# Antibody mutants against a helix-turn-helix protein

The target is a helix-turn-helix DNA binding domain protein, possibly just one domain of it. Its site comprises helical residues and a short connecting loop, and the binder is an antibody Fv.

Target: MNVYSPSVTTDATLSDIRERAEQITRDILALYQCVRDAKDNGYSYNELGNATGFPRGTLQNVLVGKTPRFSVSEDFFD

Starting design: VH: QVQLVQSGAEVKKPGASVKVSCKAFGYTFTDYFIHWVRQAPGQGLEWVGWINPNNGNTRYAQKFQGRVTMTRDTSISTAYMELSRLRSDDTAVYYCARLDYLDNDRLASWGQGTMVTVSS VL: DIQMTQSPSSVSASVGDRVTIACQASQYIYNFVNWYQQRPGKAPQLLIYKASTLQSGVPSRFSGSGSGTDFTLTINSLQPEDFATYYCQQYIDYPFTFGGGTKLEIK

The predicted pose of the binder on its target:
């Protein structure tokens, strides 16, 4: 009989990592919805592409209701 | 069965205004933008702008800014375009169109066009 | 504004011919291109969107290709009802702009 590992219940490092990942996921989903709402309010593909920095395929996928993988660009702030 | 039916032809003098109507049938009027596109005789197509019938928001091509006003009456599913300070180069057929920019089954429905003639 | 340069301005062809119409954008527009057919005295009708996707009900002899700045509409096996003017249009940014048109005439 396998005993359930205590590390699943209360590891503070893994718990902090999980909380950060959850918040980032919520923020990404909110960003995607913000982009869809903006398109519904008449913003152009170029206007949204410039604001988000999304690759063309990512923007198109977001606008059809998909949740594509979010990619971080280190030069986004440059 | 989407259909856009426009008002009849207009003859105007320079300096006057014209208001063209576009009545929508066969769909929920407030769910889709109405675009206006014009075509001078023997010429190509030119985008004038759009209206969002749900909230009345508009976007105009810069060359028409200050001369064009787009409105709607949701109780009769009708969009309007008014062009003021008319000049002879405003002579054109004016189309309303439902242009769907969201994916899935792009449906482009055009009205029959309204000829506006501006002459002395 | 994004300029759409369409060529040729007119073409004369026979029934059964293959016709190719070109459209070039003044800047990179990915695949945000529509193609329209306009018969004399009629409103434009959408043929192709997203550069290459046929609108429902459009005959399969029509096809579109290209991405970026260079786009092509092809009509295989031209039919008598294909007499019309054809327009490309970009919809990536405002103002939306159209090509100058290609008038297709039968010999």
């Amino acid at each position: 009989m396998n005993v359930y590992s205590p590390s699943v219940t209360t590891d503070a490092t893994l718990s902090d990592i999980r909380e950060r990942a959850e918040q980032i996921t919520r923020d990404i989903l909110a960003l995607y919805q913000c982009v869809r709402d903006a398109k519904d309010n008449g913003y152009s593909y170029n206007e949204l592409g410039n604001a988000t920095g999304f690759p063309r395929g990512t923007l198109q996928n977001v606008l059809v209701g998909k949740t594509p993988r979010f990619s971080v660009s280190e030069d986004f702030f440059d | 069965q989407v259909q856009l039916v426009q008002s009849g032809a207009e003859v105007k003098k320079p300096g006057a205004s014209v208001k063209v109507s576009c009545k929508a049938f066969g769909y929920t009027f407030t769910d889709y933008f109405i675009h206006w596109v014009r075509q001078a005789p023997g010429q190509g197509l030119e985008w004038v702008g759009w209206i969002n019938p749900n909230n009345g928001n508009t976007r105009y091509a810069q060359k028409f800014q200050g001369r064009v006003t787009m409105t709607r009456d949701t109780s009769i599913s009708t969009a309007y375009m008014e062009l003021s300070r008319l000049r002879s180069d405003d002579t054109a057929v004016y189309y309303c169109a439902r242009l769907d920019y969201l994916d899935n089954d792009r449906l482009a429905s055009w009205g029959q066009g309204t000829m506006v003639t501006v002459s002395s | 504004d994004i300029q759409m340069t369409q060529s040729p301005s007119s073409v004369s062809a026979s029934v059964g011919d293959r016709v190719t119409i070109a459209c070039q954008a003044s800047q990179y527009i990915y695949n945000f291109v529509n193609w329209y057919q306009q018969r004399p005295g009629k409103a434009p009708q959408l043929l192709i969107y997203k550069a290459s996707t046929l609108q429902s009900g459009v005959p399969s002899r029509f096809s579109g290709s290209g991405s970026g700045t260079d786009f092509t509409l092809t009509i295989n096996s031209l039919q008598p009802e294909d007499f019309a003017t054809y327009y490309c249009q970009q919809y990536i940014d405002y103002p939306f702009t159209f090509g100058g048109g290609t008038k297709l005439e039968i010999k």

Binder residues carry H: (heavy chain) or L: (light chain), target residues have no prefix, and numbering is sequential along each chain. Each mutant is made from and compared with the incumbent, the best design so far. All structures and binding changes are computed, and none is confirmed by measurement.

## The CDR3 loops and their neighbours

Does the H:L102S, L:I92L mutant bind better or worse than the starting design?

Prediction: Better, and it becomes the incumbent. H:Ser102 gives up leucine's glancing contact with Lys39. L:Leu92 keeps the backbone hydrogen bond to Asn46 and trades the one to Tyr45 for packing, while H:Asp105 also settles against Tyr45. Better packing there may explain the gain, but neither mutation is tested alone.

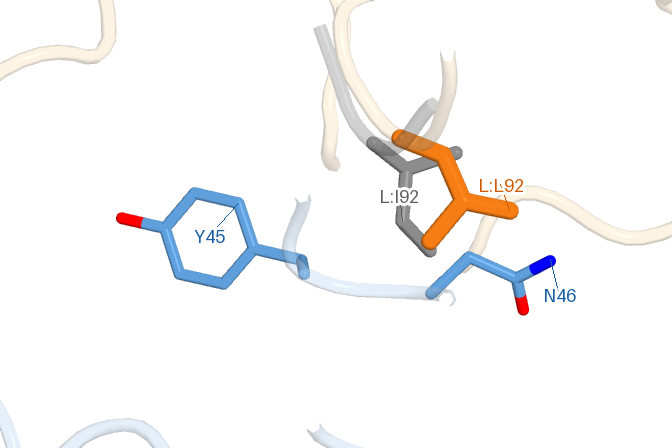
L:I92L, with the old side chain gray, the new one orange, and target residues Tyr45 and Asn46 blue. Dashes in these pictures mark polar contacts in a single prediction; the discussion ignores those that don't recur across predictions.

How is binding affected by H:W50F, L:F32I and L:Y94H together?

Prediction: Negatively. H:Phe50 still rests on Gly42, but L:Ile32 loses Arg56 while keeping Tyr45. L:His94 retains Ser44 but neither packs against Gly42 nor bonds to its backbone. Any of these smaller side chains could contribute.

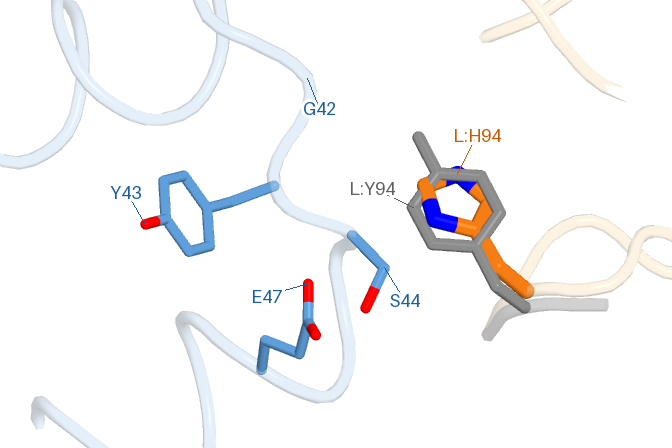
L:Y94H beside Gly42, Tyr43, Ser44 and Glu47.

Does H:D105K retain, exceed or fall short of the incumbent's binding?

Prediction: It falls far short. H:Asp105 forms a salt bridge with Lys39 and a hydrogen bond with Tyr45, whereas lysine finds no steady partner, probably because Lys39 repels it. The pose shifts, and new heavy-chain contacts with Asn41, Gly42 and Tyr43 come with light-chain losses at Tyr45 and Asn46.

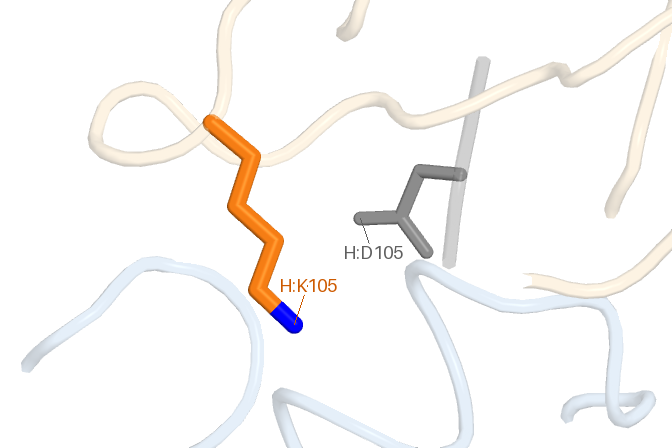
H:D105K, with the old binder laid onto the new pose.

Would L:L92M count as an affinity-maturing mutation?

Prediction: No, modelled affinity stays flat. Methionine loses the packing on Tyr45 but keeps both packing and a backbone hydrogen bond with Asn46. That bond needs no particular side chain, which may explain the tolerance.

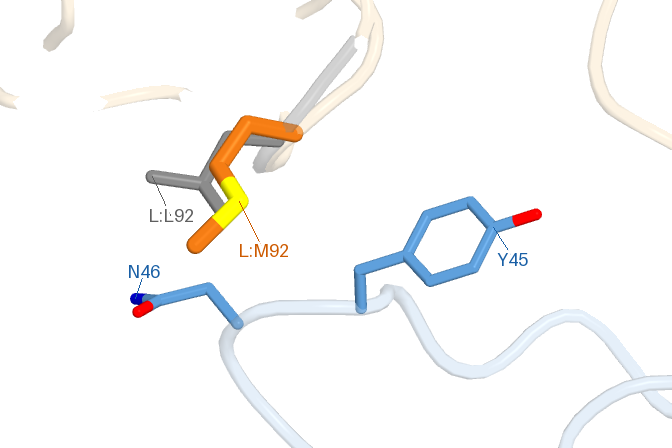
L:L92M beside Tyr45 and Asn46.

Would H:N104D, L:N31T and L:L92Y make a stronger or weaker candidate?

Prediction: Neither; it seems equivalent. H:Asp104 exchanges faint contacts with Lys39 and Asp40 for a hydrogen bond to Tyr45, and L:Tyr92 adds one to Asn46. L:Thr31, like the asparagine before it, only grazes Gln60. The new bonds may merely repay the cost of displacing water.

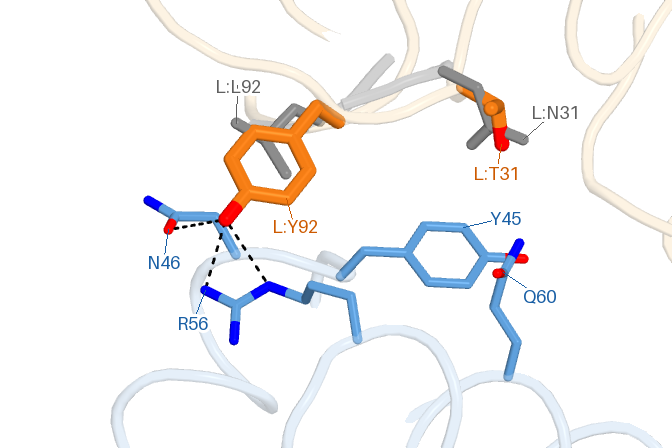
L:L92Y and L:N31T with Tyr45, Asn46, Arg56 and Gln60.

L:D93E: keep or toss?

Prediction: Toss; computed binding worsens. L:Asp93 hydrogen-bonds to Ser44 and Asn46 and packs against the latter. Glutamate preserves only the Asn46 bond. Since the charge is unchanged, its extra length probably spoils the fit.

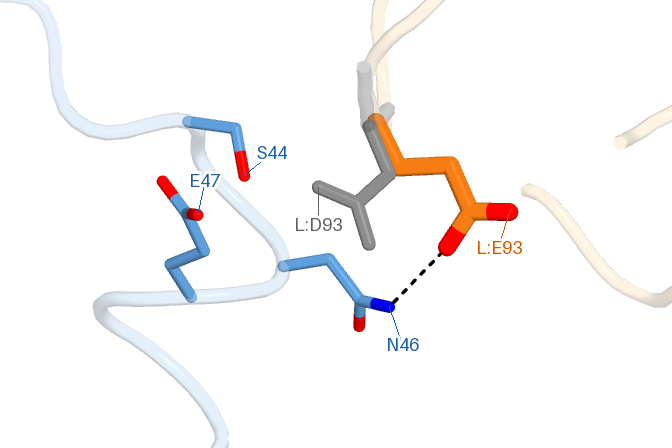
L:D93E beside Ser44, Asn46 and Glu47.

Does L:L92Y alone bind better or worse than the incumbent?

Prediction: Neither, it is about the same. Tyrosine keeps leucine's contacts, adding a backbone hydrogen bond with Tyr45 and another bond to Asn46. These bring no evident benefit, so leucine stays.

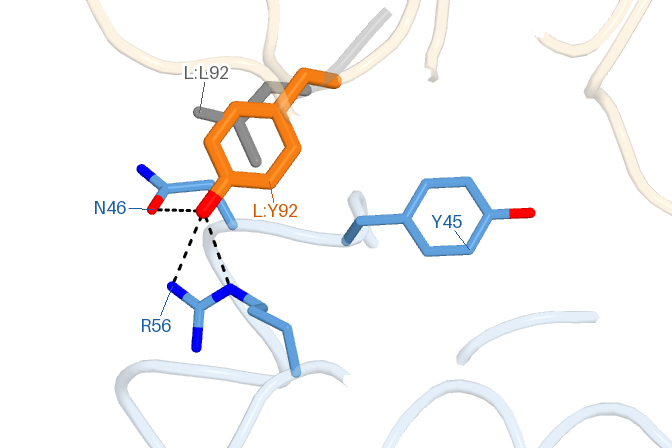
L:L92Y beside Tyr45, Asn46 and Arg56.

## Around the target's loop and Glu47

What do H:R59H and L:L92N do to binding?

Prediction: They harm it greatly. No reliable pose emerges, so the new contacts are unknown. H:Arg59, in CDR-H2, forms a salt bridge with Glu47 that a shorter, mostly neutral histidine is unlikely to sustain. Replacing L:Leu92 may also matter.

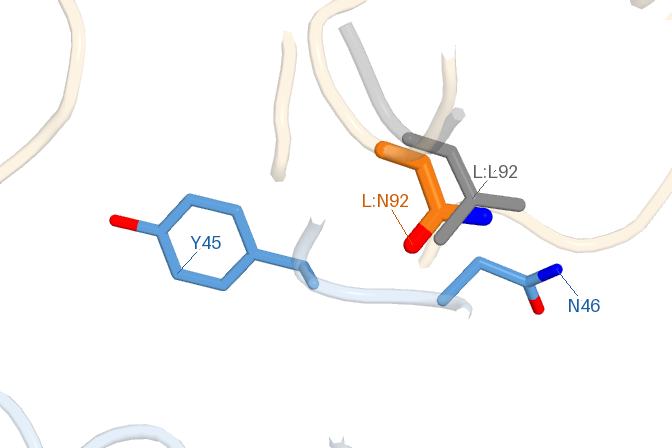
L:L92N with Tyr45 and Asn46.

Does the L:L92T, L:D93Q mutant match, exceed or fall short of the incumbent?

Prediction: It falls far short. L:Thr92 keeps its backbone bond to Asn46 but stops packing there, and L:Gln93 loses the bond to Ser44. H:Asp105 no longer packs against Tyr45, though L:Tyr28 gains Arg56. The Ser44 loss echoes L:D93E, making it a plausible contributor.

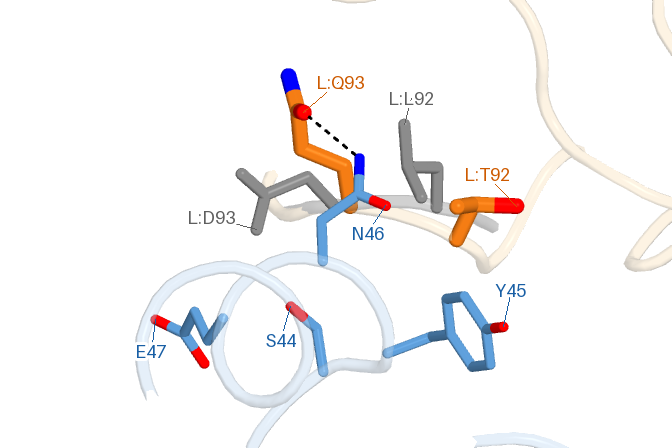
L:L92T and L:D93Q with Ser44, Tyr45, Asn46 and Glu47.

Would H:W50L with H:N55S mature affinity?

Prediction: No, expected affinity erodes. H:Leu50 loses tryptophan's contact with Gly42, and L:Tyr94 loses its hydrogen bond there. H:Ser55 brushes Asn41 much as asparagine does. Glycine leaves its backbone exposed, which probably suits a broad, flat ring.

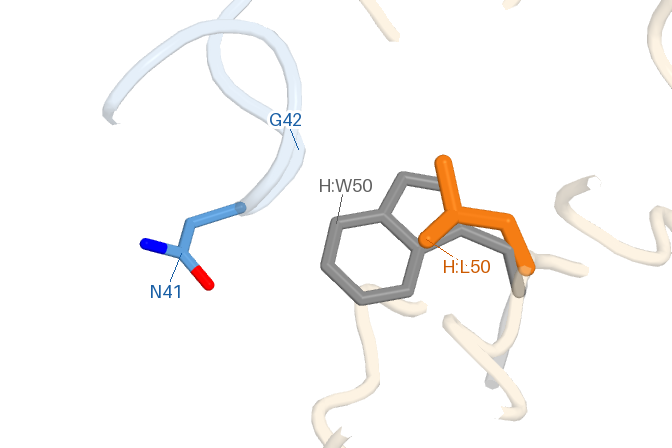
H:W50L beside Asn41 and Gly42.

Is L:Y94R a stronger or weaker candidate?

Prediction: Much weaker, it seems. L:Tyr94 lies against Gly42 and Ser44 and bonds to the Gly42 backbone. Flexible, charged arginine presumably cannot reproduce that fit, though its pose is too uncertain to tell.

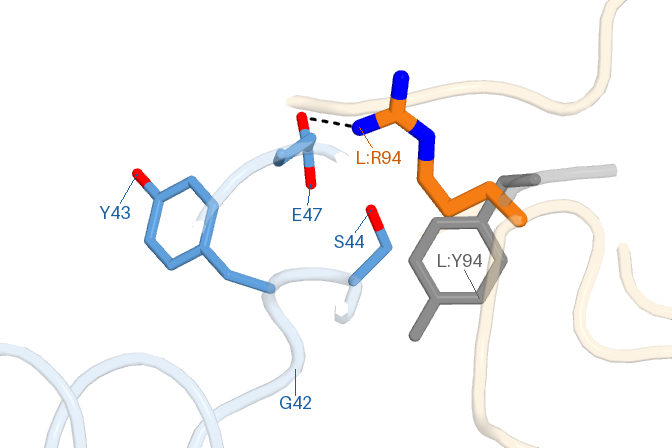
L:Y94R with Gly42, Tyr43, Ser44 and Glu47.

## The light chain, from Arg56 to the loop

L:Y30N, L:N31Y and L:D93T together: keep or toss?

Prediction: Toss; modelled binding worsens sharply, with no dependable pose. The mutations replace a ring resting on Arg56, a marginal asparagine and the aspartate that bonds to Ser44 and Asn46. Earlier mutants cast suspicion on L:D93T, but its effect is not isolated.

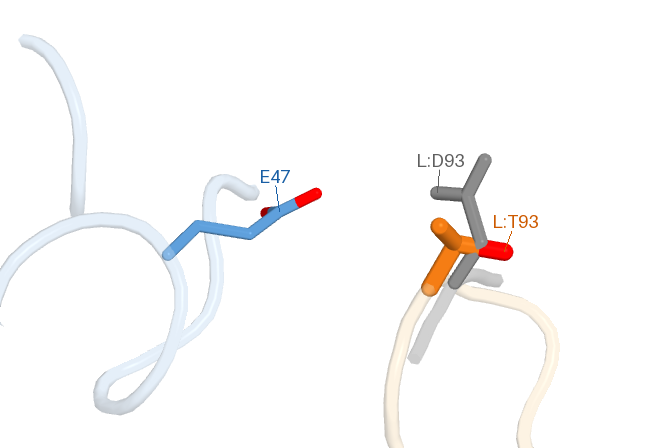
L:D93T near Glu47, with the old binder laid onto the new pose.

Does the L:Y30S, L:F32L, L:L92D mutant bind better or worse?

Prediction: Better, and all three mutations enter the incumbent. L:Ser30 still touches Arg56, while L:Leu32 keeps Tyr45 and releases Arg56. L:Asp92 gives up leucine's packing but forms a salt bridge with Arg56 and backbone bonds with Tyr45 and Asn46. H:Asp105 stops packing against Tyr45. The new charge pair is a likely source of the gain, although the smaller CDR-L1 side chains may share the credit.

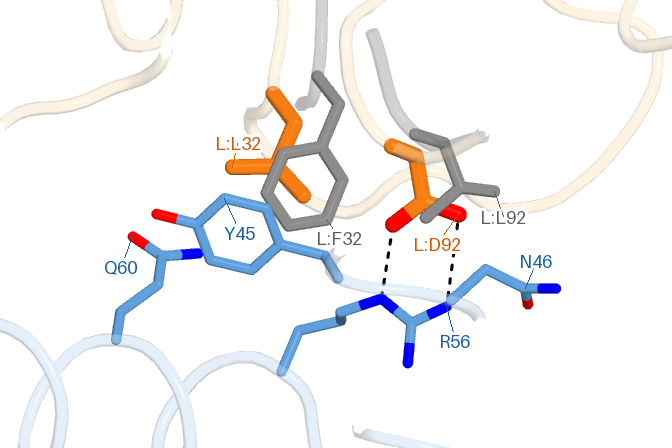
L:L92D and L:F32L with Tyr45, Asn46, Arg56 and Gln60.

How does L:D93H affect binding?

Prediction: Very negatively, leaving no trustworthy pose. L:Asp93 sits near the like-charged Glu47, so removing its charge might look helpful. Its bonds to Ser44 and Asn46 apparently outweigh that repulsion, and bulkier histidine may not fit.

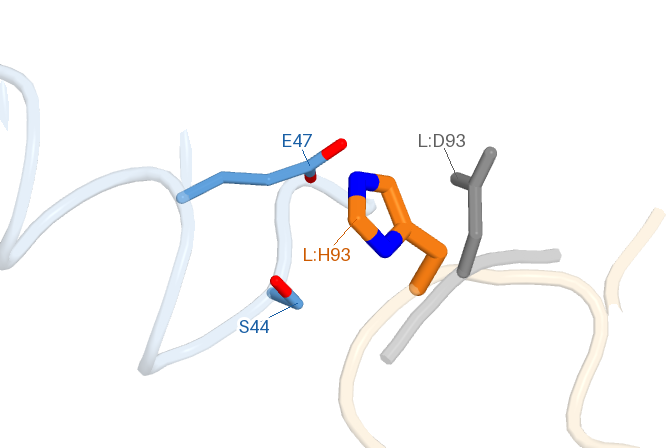
L:D93H near Ser44 and Glu47, with the old binder laid onto the new pose.

Does L:Y94L retain, exceed or fall short of the incumbent's binding?

Prediction: It falls short. Leucine only skims Gly42 and Ser44, and the hydrogen bond to the Gly42 backbone disappears. Hydrophobic bulk alone seems a poor substitute for tyrosine's ring and hydroxyl.

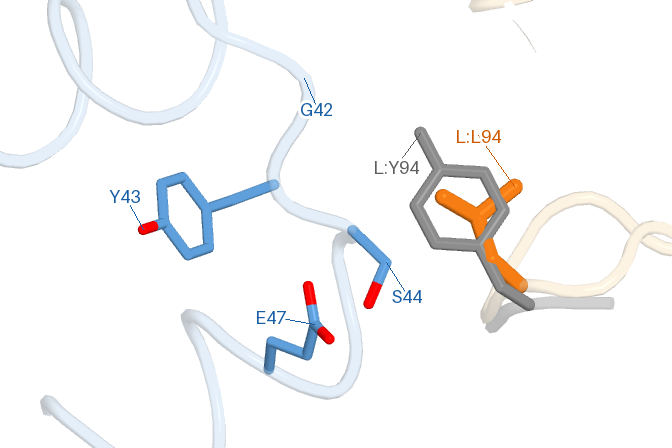
L:Y94L beside Gly42, Tyr43, Ser44 and Glu47.

## The CDR-H3 edge

Would H:N104G be an affinity-maturing mutation?

Prediction: Yes, computed affinity improves, and the mutation is kept. Asparagine and glycine both make only slight contact with Tyr45, so direct contacts do not explain the gain. Nearby, H:Tyr101 acquires a hydrogen bond to Asp40, perhaps because glycine lets the loop adjust.

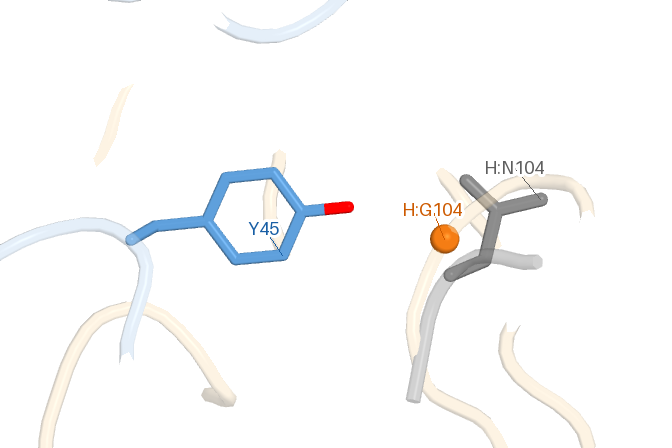
H:N104G beside Tyr45.

## What this target wants

The best design overall carries H:L102S, H:N104G, L:Y30S, L:F32L and L:I92D, and is predicted to bind far better than the start.

Final design: VH: QVQLVQSGAEVKKPGASVKVSCKAFGYTFTDYFIHWVRQAPGQGLEWVGWINPNNGNTRYAQKFQGRVTMTRDTSISTAYMELSRLRSDDTAVYYCARLDYSDGDRLASWGQGTMVTVSS VL: DIQMTQSPSSVSASVGDRVTIACQASQYISNLVNWYQQRPGKAPQLLIYKASTLQSGVPSRFSGSGSGTDFTLTINSLQPEDFATYYCQQYDDYPFTFGGGTKLEIK

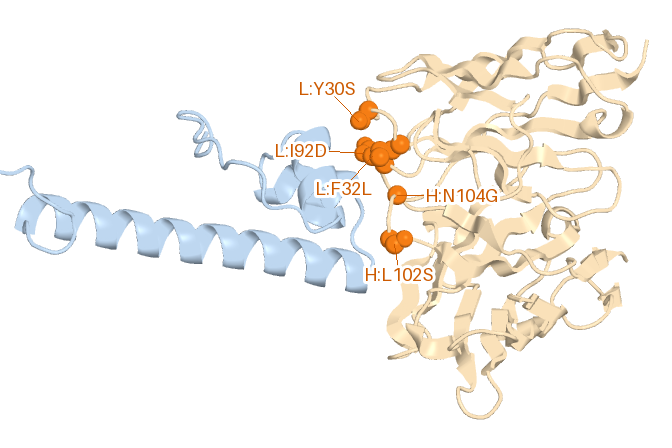
The final complex, with the target pale blue, the binder pale orange and side chains that differ from the start as orange spheres.

The predictions favor aromatic rings around the target's loop: H:Trp50 and L:Tyr94 on Gly42, alongside H:Phe33, which is never varied. They also favor a short aspartate at L:93, bonding to both Ser44 and Asn46. Around this core, charges are matched: H:Asp105 with Lys39, H:Arg59 with Glu47 and L:Asp92 with Arg56, although the last two pairings are tested only alongside other mutations.

L:Leu32 and L:Tyr91 cover Tyr45. Position L:92 accepts several side chains while its backbone holds Asn46, and small residues appear to suit H:102, H:104 and L:30.

The predictions argue against a positive charge at H:105, replacing L:Asp93 or L:Tyr94, and, less certainly, shrinking H:Trp50 or H:Arg59. An added hydrogen bond does not by itself ensure better predicted binding.